The target was a phosphotyrosine protein phosphatase I domain-containing protein from Pleomorphomonadaceae: MQTVDVLFLCETNSATSLMAEALLNQRGDTRIRAFSAGSRPAAAMLPEAAQALEQRAIPTDGLEPKSWTIFALPGGLRPHIVVDLATVTWTEPDCARLAEYATLRWPLRDPALIERKADRRVVTETVLNALQTRISGELMRRIDSVRQAIDSEQPPASKLWA

The starting point was an 84-residue minibinder: DEEYRRRERELIEWYEERLRYIIKILRNLIRQLRREDDPEERDLLRQAIRWLRKEIKLFPRHFPQHLRRFRRRHRRRRRRRRRR

Here is the predicted structure of the unmutated complex.
């Protein structure tokens, strides 16, 4: 009954990674928990991202930007799978460290970094569609693989051998 | 309808498991904050605790909306099956 924890990383945690978190959690699989974080979290979720989810009847309550450092704390949230959604090189040492351990790298544009509002809507929809495809395909395959490894792992140095 | 009831139970269990996990982590971070002397680490712990508390507060609002959407989809499928 081991749960697979998935962390989505992007720069602002206001669009791409929040949408990914929402899409994965929307599946309602009790063995999967999604979280998201950013290297430079924005103040609030991008309105275009919230609108895109709401148009698909996906609730946006509880989606808000947060610092990746929360996942670096001892005893904190420790993901099994890190999905790096950034298109840029990580510049902060601790954030770069998390990105180095990324299980998957899906460089997707962050709509929050796009200045023109019309372009943000188009990119948001494009990114959302790409996320749906990649989550249902590659990510789910990786989750199944991790779940199998967790279910089959036994410590070879158990007390039984001491 | 047995499948529907099973999927509904699974959805409820998912939300409850997520809440329990978040509460467990929150308790761990509060314990760490009591022992931490470094001002920068204390600030990070306070930020994380604040975010987790907010997620717990929002959970009762978030969970019922998801459950209502699941139930509504089931009612639509039942109506279509009856007409055929």
């Amino acid at each position: 009954m081991q749960t697979v924890d998935v962390l989505f990383l992007c720069e602002t945690n206001s669009a791409t990674s929040l949408m990914a978190e929402a899409l994965l959690n929307q599946r309602g699989d009790t063995r999967i928990r999604a979280f998201s974080a950013g290297s430079r979290p924005a103040a609030a979720m991008l309105p275009e991202a919230a609108q895109a989810l709401e148009q698909r009847a996906i609730p946006t309550d509880g989606l808000e930007p947060k610092s990746w450092t929360i996942f670096a704390l001892p005893g904190g949230l420790r993901p099994h799978i890190v999905v790096d959604l950034a298109t840029v090189t990580w510049t902060e040492p601790d954030c770069a460290r998390l990105a180095e351990y990324a299980t998957l790298r899906w460089p997707l544009r962050d709509p929050a970094l796009i200045e023109r509002k019309a372009d943000r809507r188009v990119v948001t929809e494009t990114v959302l569609n790409a996320l749906q495809t990649r989550i249902s395909g590659e990510l789910m395959r990786r989750i199944d693989s991790v779940r199998q490894a967790i279910d089959s792992e036994q410590p070879p140095a158990s007390k039984l051998w001491a | 309808d047995e499948e529907y009831r099973r999927r509904e139970r699974e959805l409820i269990e998912w939300y409850e498991e997520r809440l329990r996990y978040i509460i467990k982590i929150l308790r761990n971070l509060i314990r760490q904050l009591r022992r931490e002397d470094d001002p920068e680490e204390r600030d990070l712990l306070r930020q994380a605790i604040r975010w987790l508390r907010k997620e717990i507060k929002l959970f009762p609002r978030h969970f019922p909306q998801h459950l209502r959407r699941f139930r509504r989809r089931h009612r639509r499928r039942r109506r279509r099956r009856r007409r055929r």

The site ran from the target's loop around T30, across strand residues D5 and R33, to a short helix bearing I70 and the loop from L73 to L77. The binder addressed it mainly with its first two helices, while the third lay against P59 and D61. Every structure and outcome here was computed, and none was measured in an assay. Changes always refer to the binder, and each candidate was built on and compared with the best so far, the working design.

With A48->I/R69->D, predicted affinity decreased. A48 in helix 2 had rested on the target's I70, and R69 in helix 3 on its P59. The candidate could not be placed reliably. A branched side chain may have crowded I70, but the charge reversal could also have been responsible.

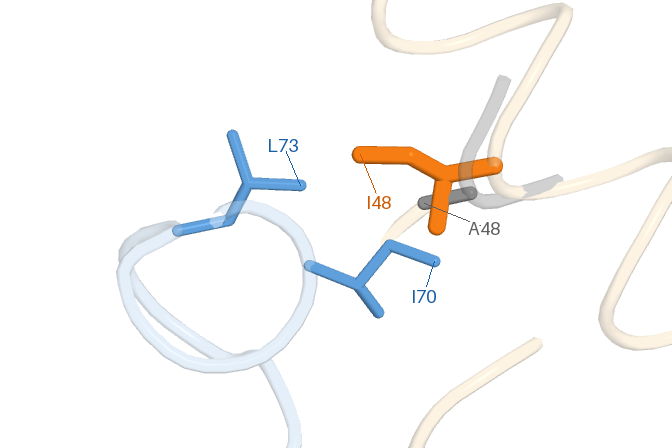
A48->I is laid onto the earlier pose near the target's I70 and L73, with the old side chain gray, the new one orange and target residues blue. These views use one predicted model apiece and draw its polar contacts as dashes; only those that persist from model to model count as bonds in the text.

Y4->M/R69->Q was predicted to improve binding greatly. Position 4 in helix 1 made no lasting target contact either way, and glutamine lay against the target's P59 as arginine had. Binder R18 gained packing on the target's F35, but that hardly explained so large an effect. The pair became part of the working design.

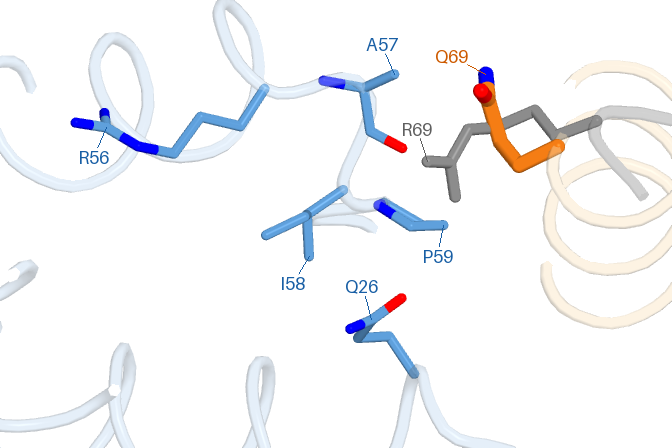
R69->Q is shown with the target's Q26 and R56 through P59.

R18->Y, in helix 1, left predicted affinity about level. Arginine had packed against the target's R33 and F35 and hydrogen-bonded to the A34 backbone. In a shifted pose, tyrosine lay on T3, D5 and R33 and hydrogen-bonded to D5. One set of contacts apparently offset the other, and arginine stayed.

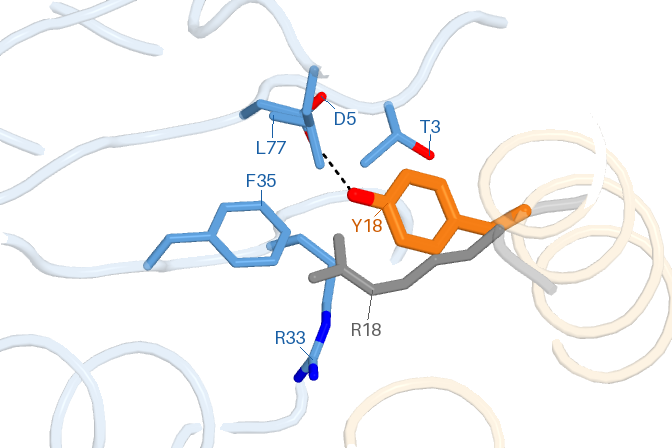
R18->Y appears near the target's D5, R33 and F35, with the old binder laid onto the new pose.

I25->L came out far behind in the prediction. This helix 1 isoleucine had sat against the target's G76, and with leucine no dependable pose emerged. The two are isomers, so shape probably mattered: glycine exposes the backbone, and moving a branch could spoil a close fit against it.

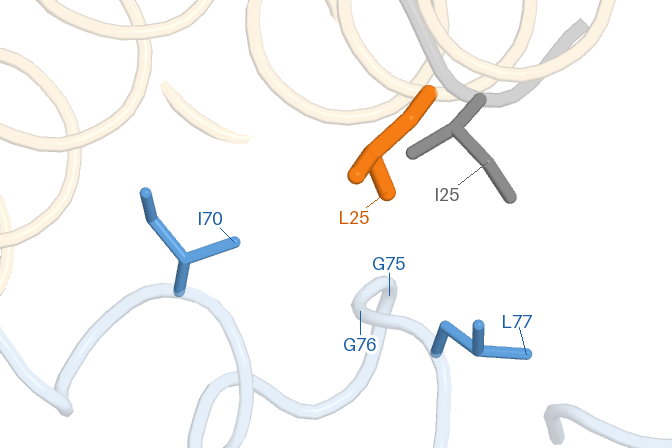
I25->L is shown with the target's I70, G75, G76 and L77.

E13->Q/E17->R was expected to give a much weaker binder. Both helix 1 glutamates had only grazed the target's T30. Afterwards Q13 had no persistent partner, and R17 just brushed the target's M1. Such faint contacts did not account for the drop, though the pair did make an arginine-rich binder more positive still.

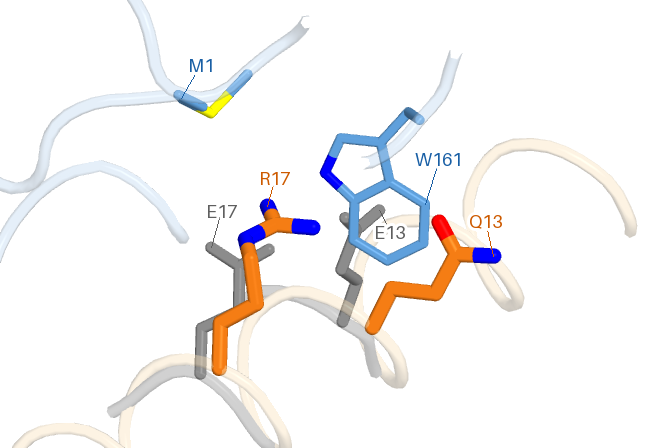
E13->Q/E17->R appears near the target's M1 and W161, with the old binder laid onto the new pose.

L44->F was predicted to be very harmful. In helix 2, leucine had nestled against the target's T69 and L73, whereas the phenylalanine version found no convincing placement. A rigid ring was probably too bulky for that spot.

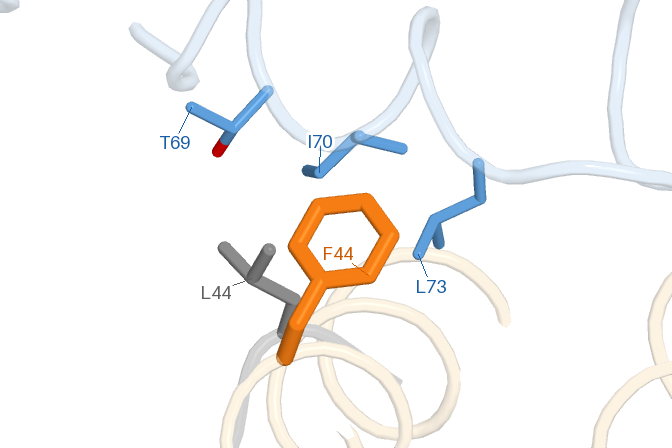
L44->F is laid onto the earlier pose beside the target's T69, I70 and L73.

Predicted affinity increased with W51->F, also in helix 2. Tryptophan had touched the target's F35, K66, I70, F71 and L77, and phenylalanine kept all but L77. The pose shifted, and binder R18 traded its backbone hydrogen bond for packing on the target's T3 and a salt bridge with D5. The smaller ring may have let the binder settle better while still covering this largely hydrophobic patch. F51 joined the working design.

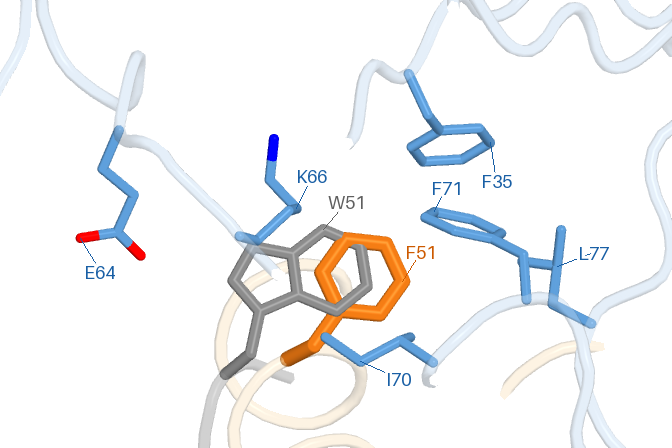
W51->F is shown among the target's F35, E64, K66, I70, F71 and L77.

E17->I/N28->H, both in helix 1, made little difference to predicted binding. Neither residue at 17 held on to the target. N28 had hydrogen-bonded to the backbone of the target's G75, where histidine merely packed, and binder Q32 lost its bond to the P74 backbone. Those bonds seemed dispensable, unless isoleucine compensated. The pair was not kept.

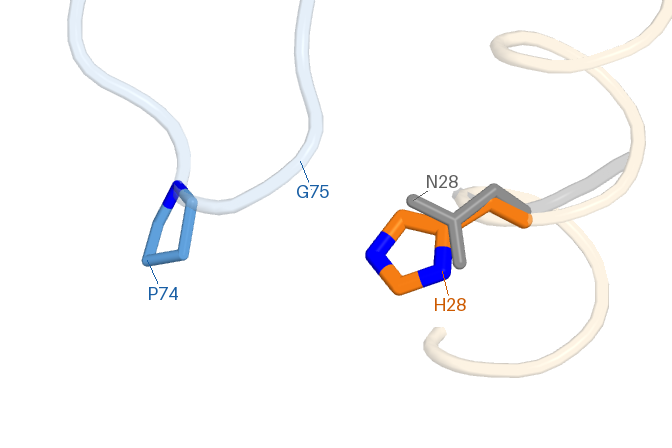
N28->H is shown beside the target's P74 and G75.

E41->D was predicted to be harmless, though no improvement. The helix 2 glutamate had only skimmed the target's L73, and the shorter aspartate kept the charge without any regular contact. There was presumably little to lose, and E41 remained.

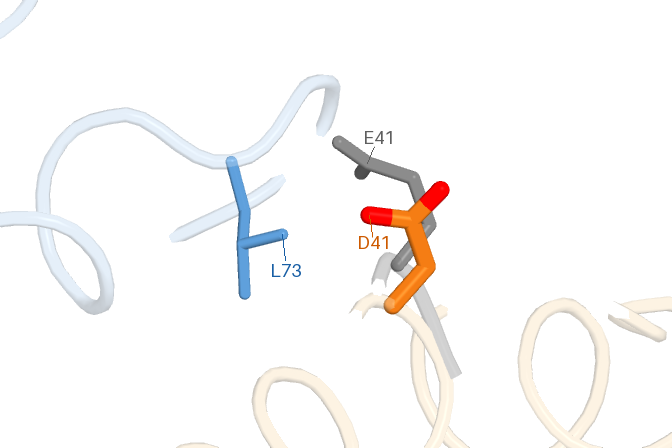
E41->D is shown near the target's L73.

R18->M was predicted to impair binding severely. Methionine packed on the target's Q2, T3 and R33 but could not replace arginine's salt bridge to D5. The bridge between binder E55 and target R33 disappeared too. Since tyrosine, tolerated earlier, had hydrogen-bonded to D5, this position appeared to need a polar group able to engage that acid.

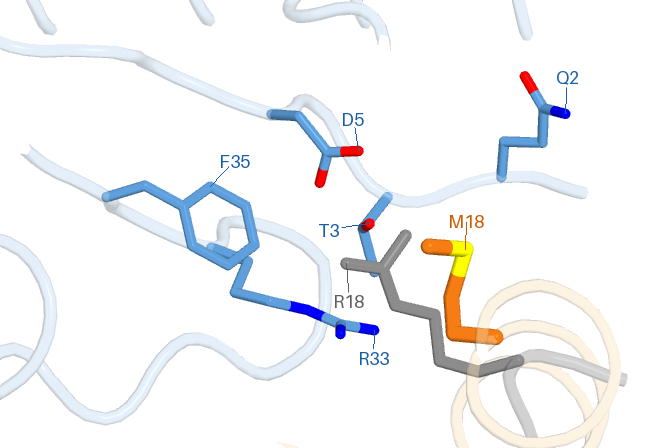
R18->M is shown with the target's Q2, T3, D5, R33 and F35.

W14->D came out ahead in the prediction. The helix 1 tryptophan had packed on the target's T30 and hydrogen-bonded to T3. Aspartate instead bonded to the backbone of the target's M1, as binder E17 now did too. Binder L11 gained packing on T30, and L44 on I70. A small acid may have suited the target's amino terminus, where backbone donors were available, while making room for L11. The change was carried forward.

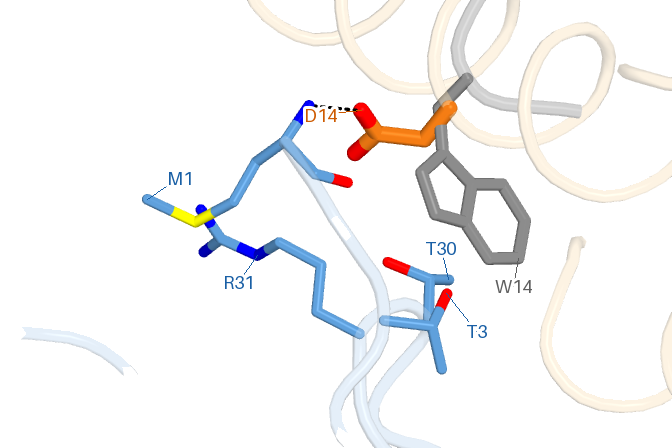
W14->D is shown with the target's M1, T3, T30 and R31.

F63->T/Q65->R gave a weaker expected binder. F63, in the loop after helix 2, had lain on the target's T30. Threonine lost that contact, as did binder L11, while position 65 in helix 3 stayed unengaged. Lost packing around T30 was the likelier cause, although the changes were not separated.

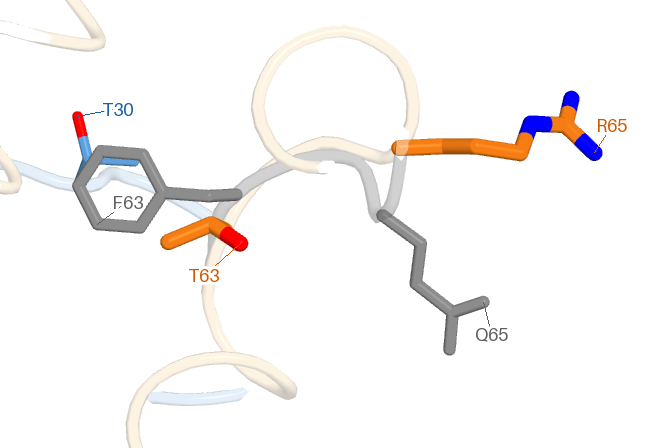
F63->T/Q65->R is shown with the target's T30.

For I25->V/R73->D, predicted affinity fell. I25 by then touched the target's G76 and L77, and the shorter valine reached only G76. Position 73 in helix 3 had no settled contact before or after, and binder E17 lost its bond to the target's M1. Together with the leucine result, this suggested that both length and branching mattered at 25, though the charge reversal may have contributed.

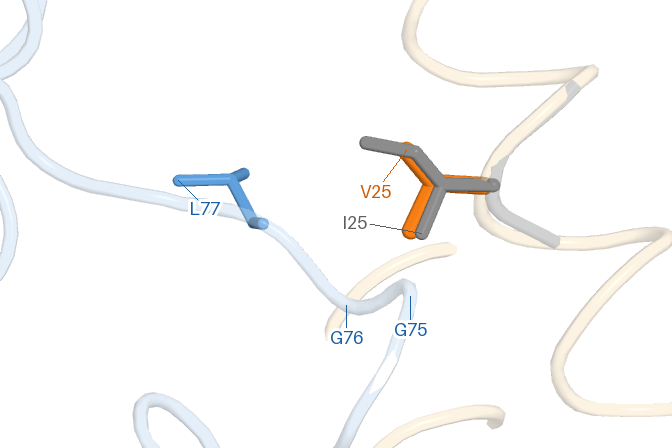
I25->V is shown against the target's G75, G76 and L77.

R50->N was essentially neutral in the prediction. Neither side chain at this helix 2 position consistently met the target, which probably explained the indifference. The working design kept arginine.

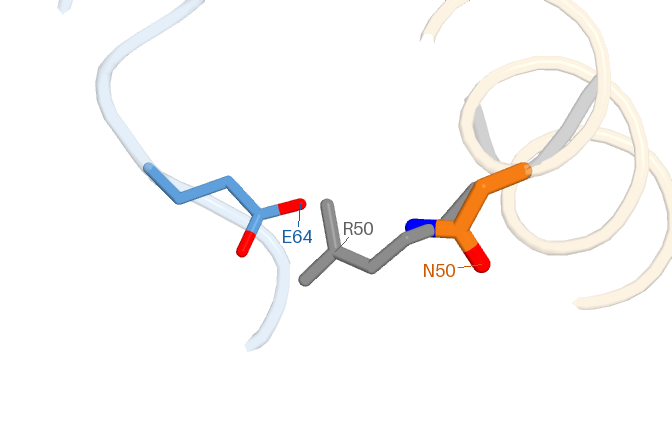
R50->N is shown near the target's E64.

L11->M/H66->K was predicted to be harmful. In helix 1, leucine's packing on the target's T30 dwindled to a light touch with methionine. In helix 3, lysine reached the target's G28, where histidine had lacked a stable partner. Either change might have disturbed the fit along this loop.

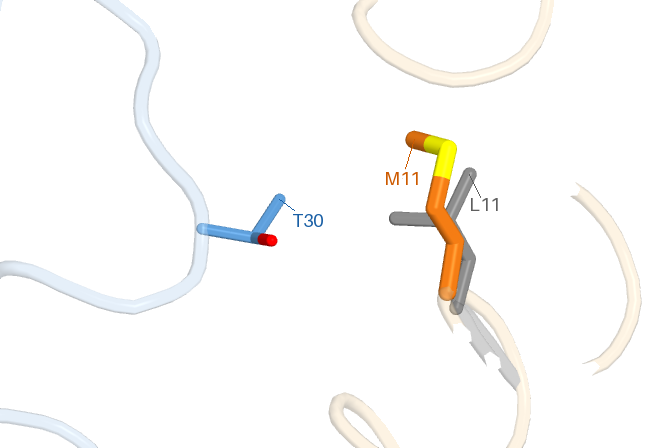
L11->M is shown beside the target's T30.

H66->K alone also came out behind in the prediction, so methionine was not needed for a loss. Lysine packed on the target's G28 and T30, and binder K54 reached G62, but binder L44 lost the target's I70. The new contacts may have come at the expense of helix 2's seating. H66 stayed.

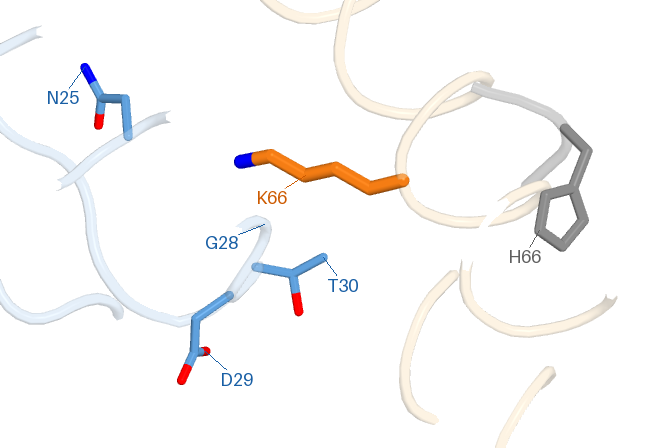
H66->K appears by the target's N25, G28, D29 and T30, with the old binder laid onto the new pose.

The best design overall carried Y4->M/W14->D/W51->F/R69->Q. It had a confidently modelled interface and was expected to be a far stronger binder than the start: DEEMRRRERELIEDYEERLRYIIKILRNLIRQLRREDDPEERDLLRQAIRFLRKEIKLFPRHFPQHLRQFRRRHRRRRRRRRRR

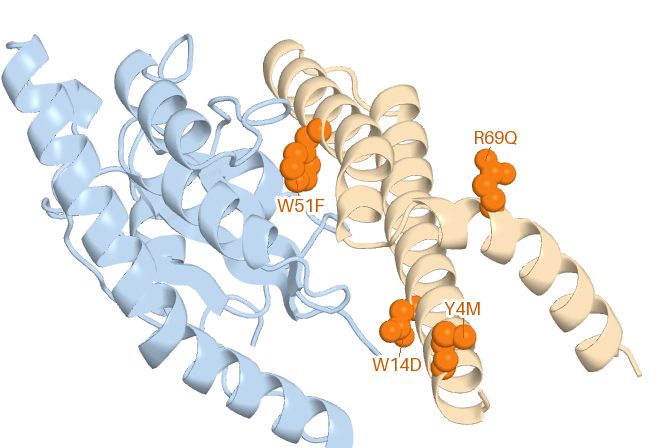
The final complex has the target in pale blue, the binder in pale orange and the changed side chains as orange spheres.

For this target, the predictions favored a closely fitted hydrophobic center. On the binder, that meant phenylalanine at 51 against the target's F35, I70 and F71, leucine at 44 against T69, I70 and L73, and isoleucine at 25 against G76 and L77. With less certainty, they favored a small residue at 48, and L11 and F63 over the target's T30.

Around that center, they favored a small acid at binder position 14 to meet the target's M1 backbone, and arginine, or another suitably placed hydrogen-bond donor, at 18 to meet D5. The final model also paired binder K54, E55 and R61 with the target's E64, R33 and D61, and had binder H62 hydrogen-bonded to the backbone of N25, D29 and I32, though none of these was varied. Positions 41 and 50 tolerated the changes tried. The predictions argued against extra bulk at 44, a reshaped side chain at 25, a nonpolar residue at 18 and lysine at 66.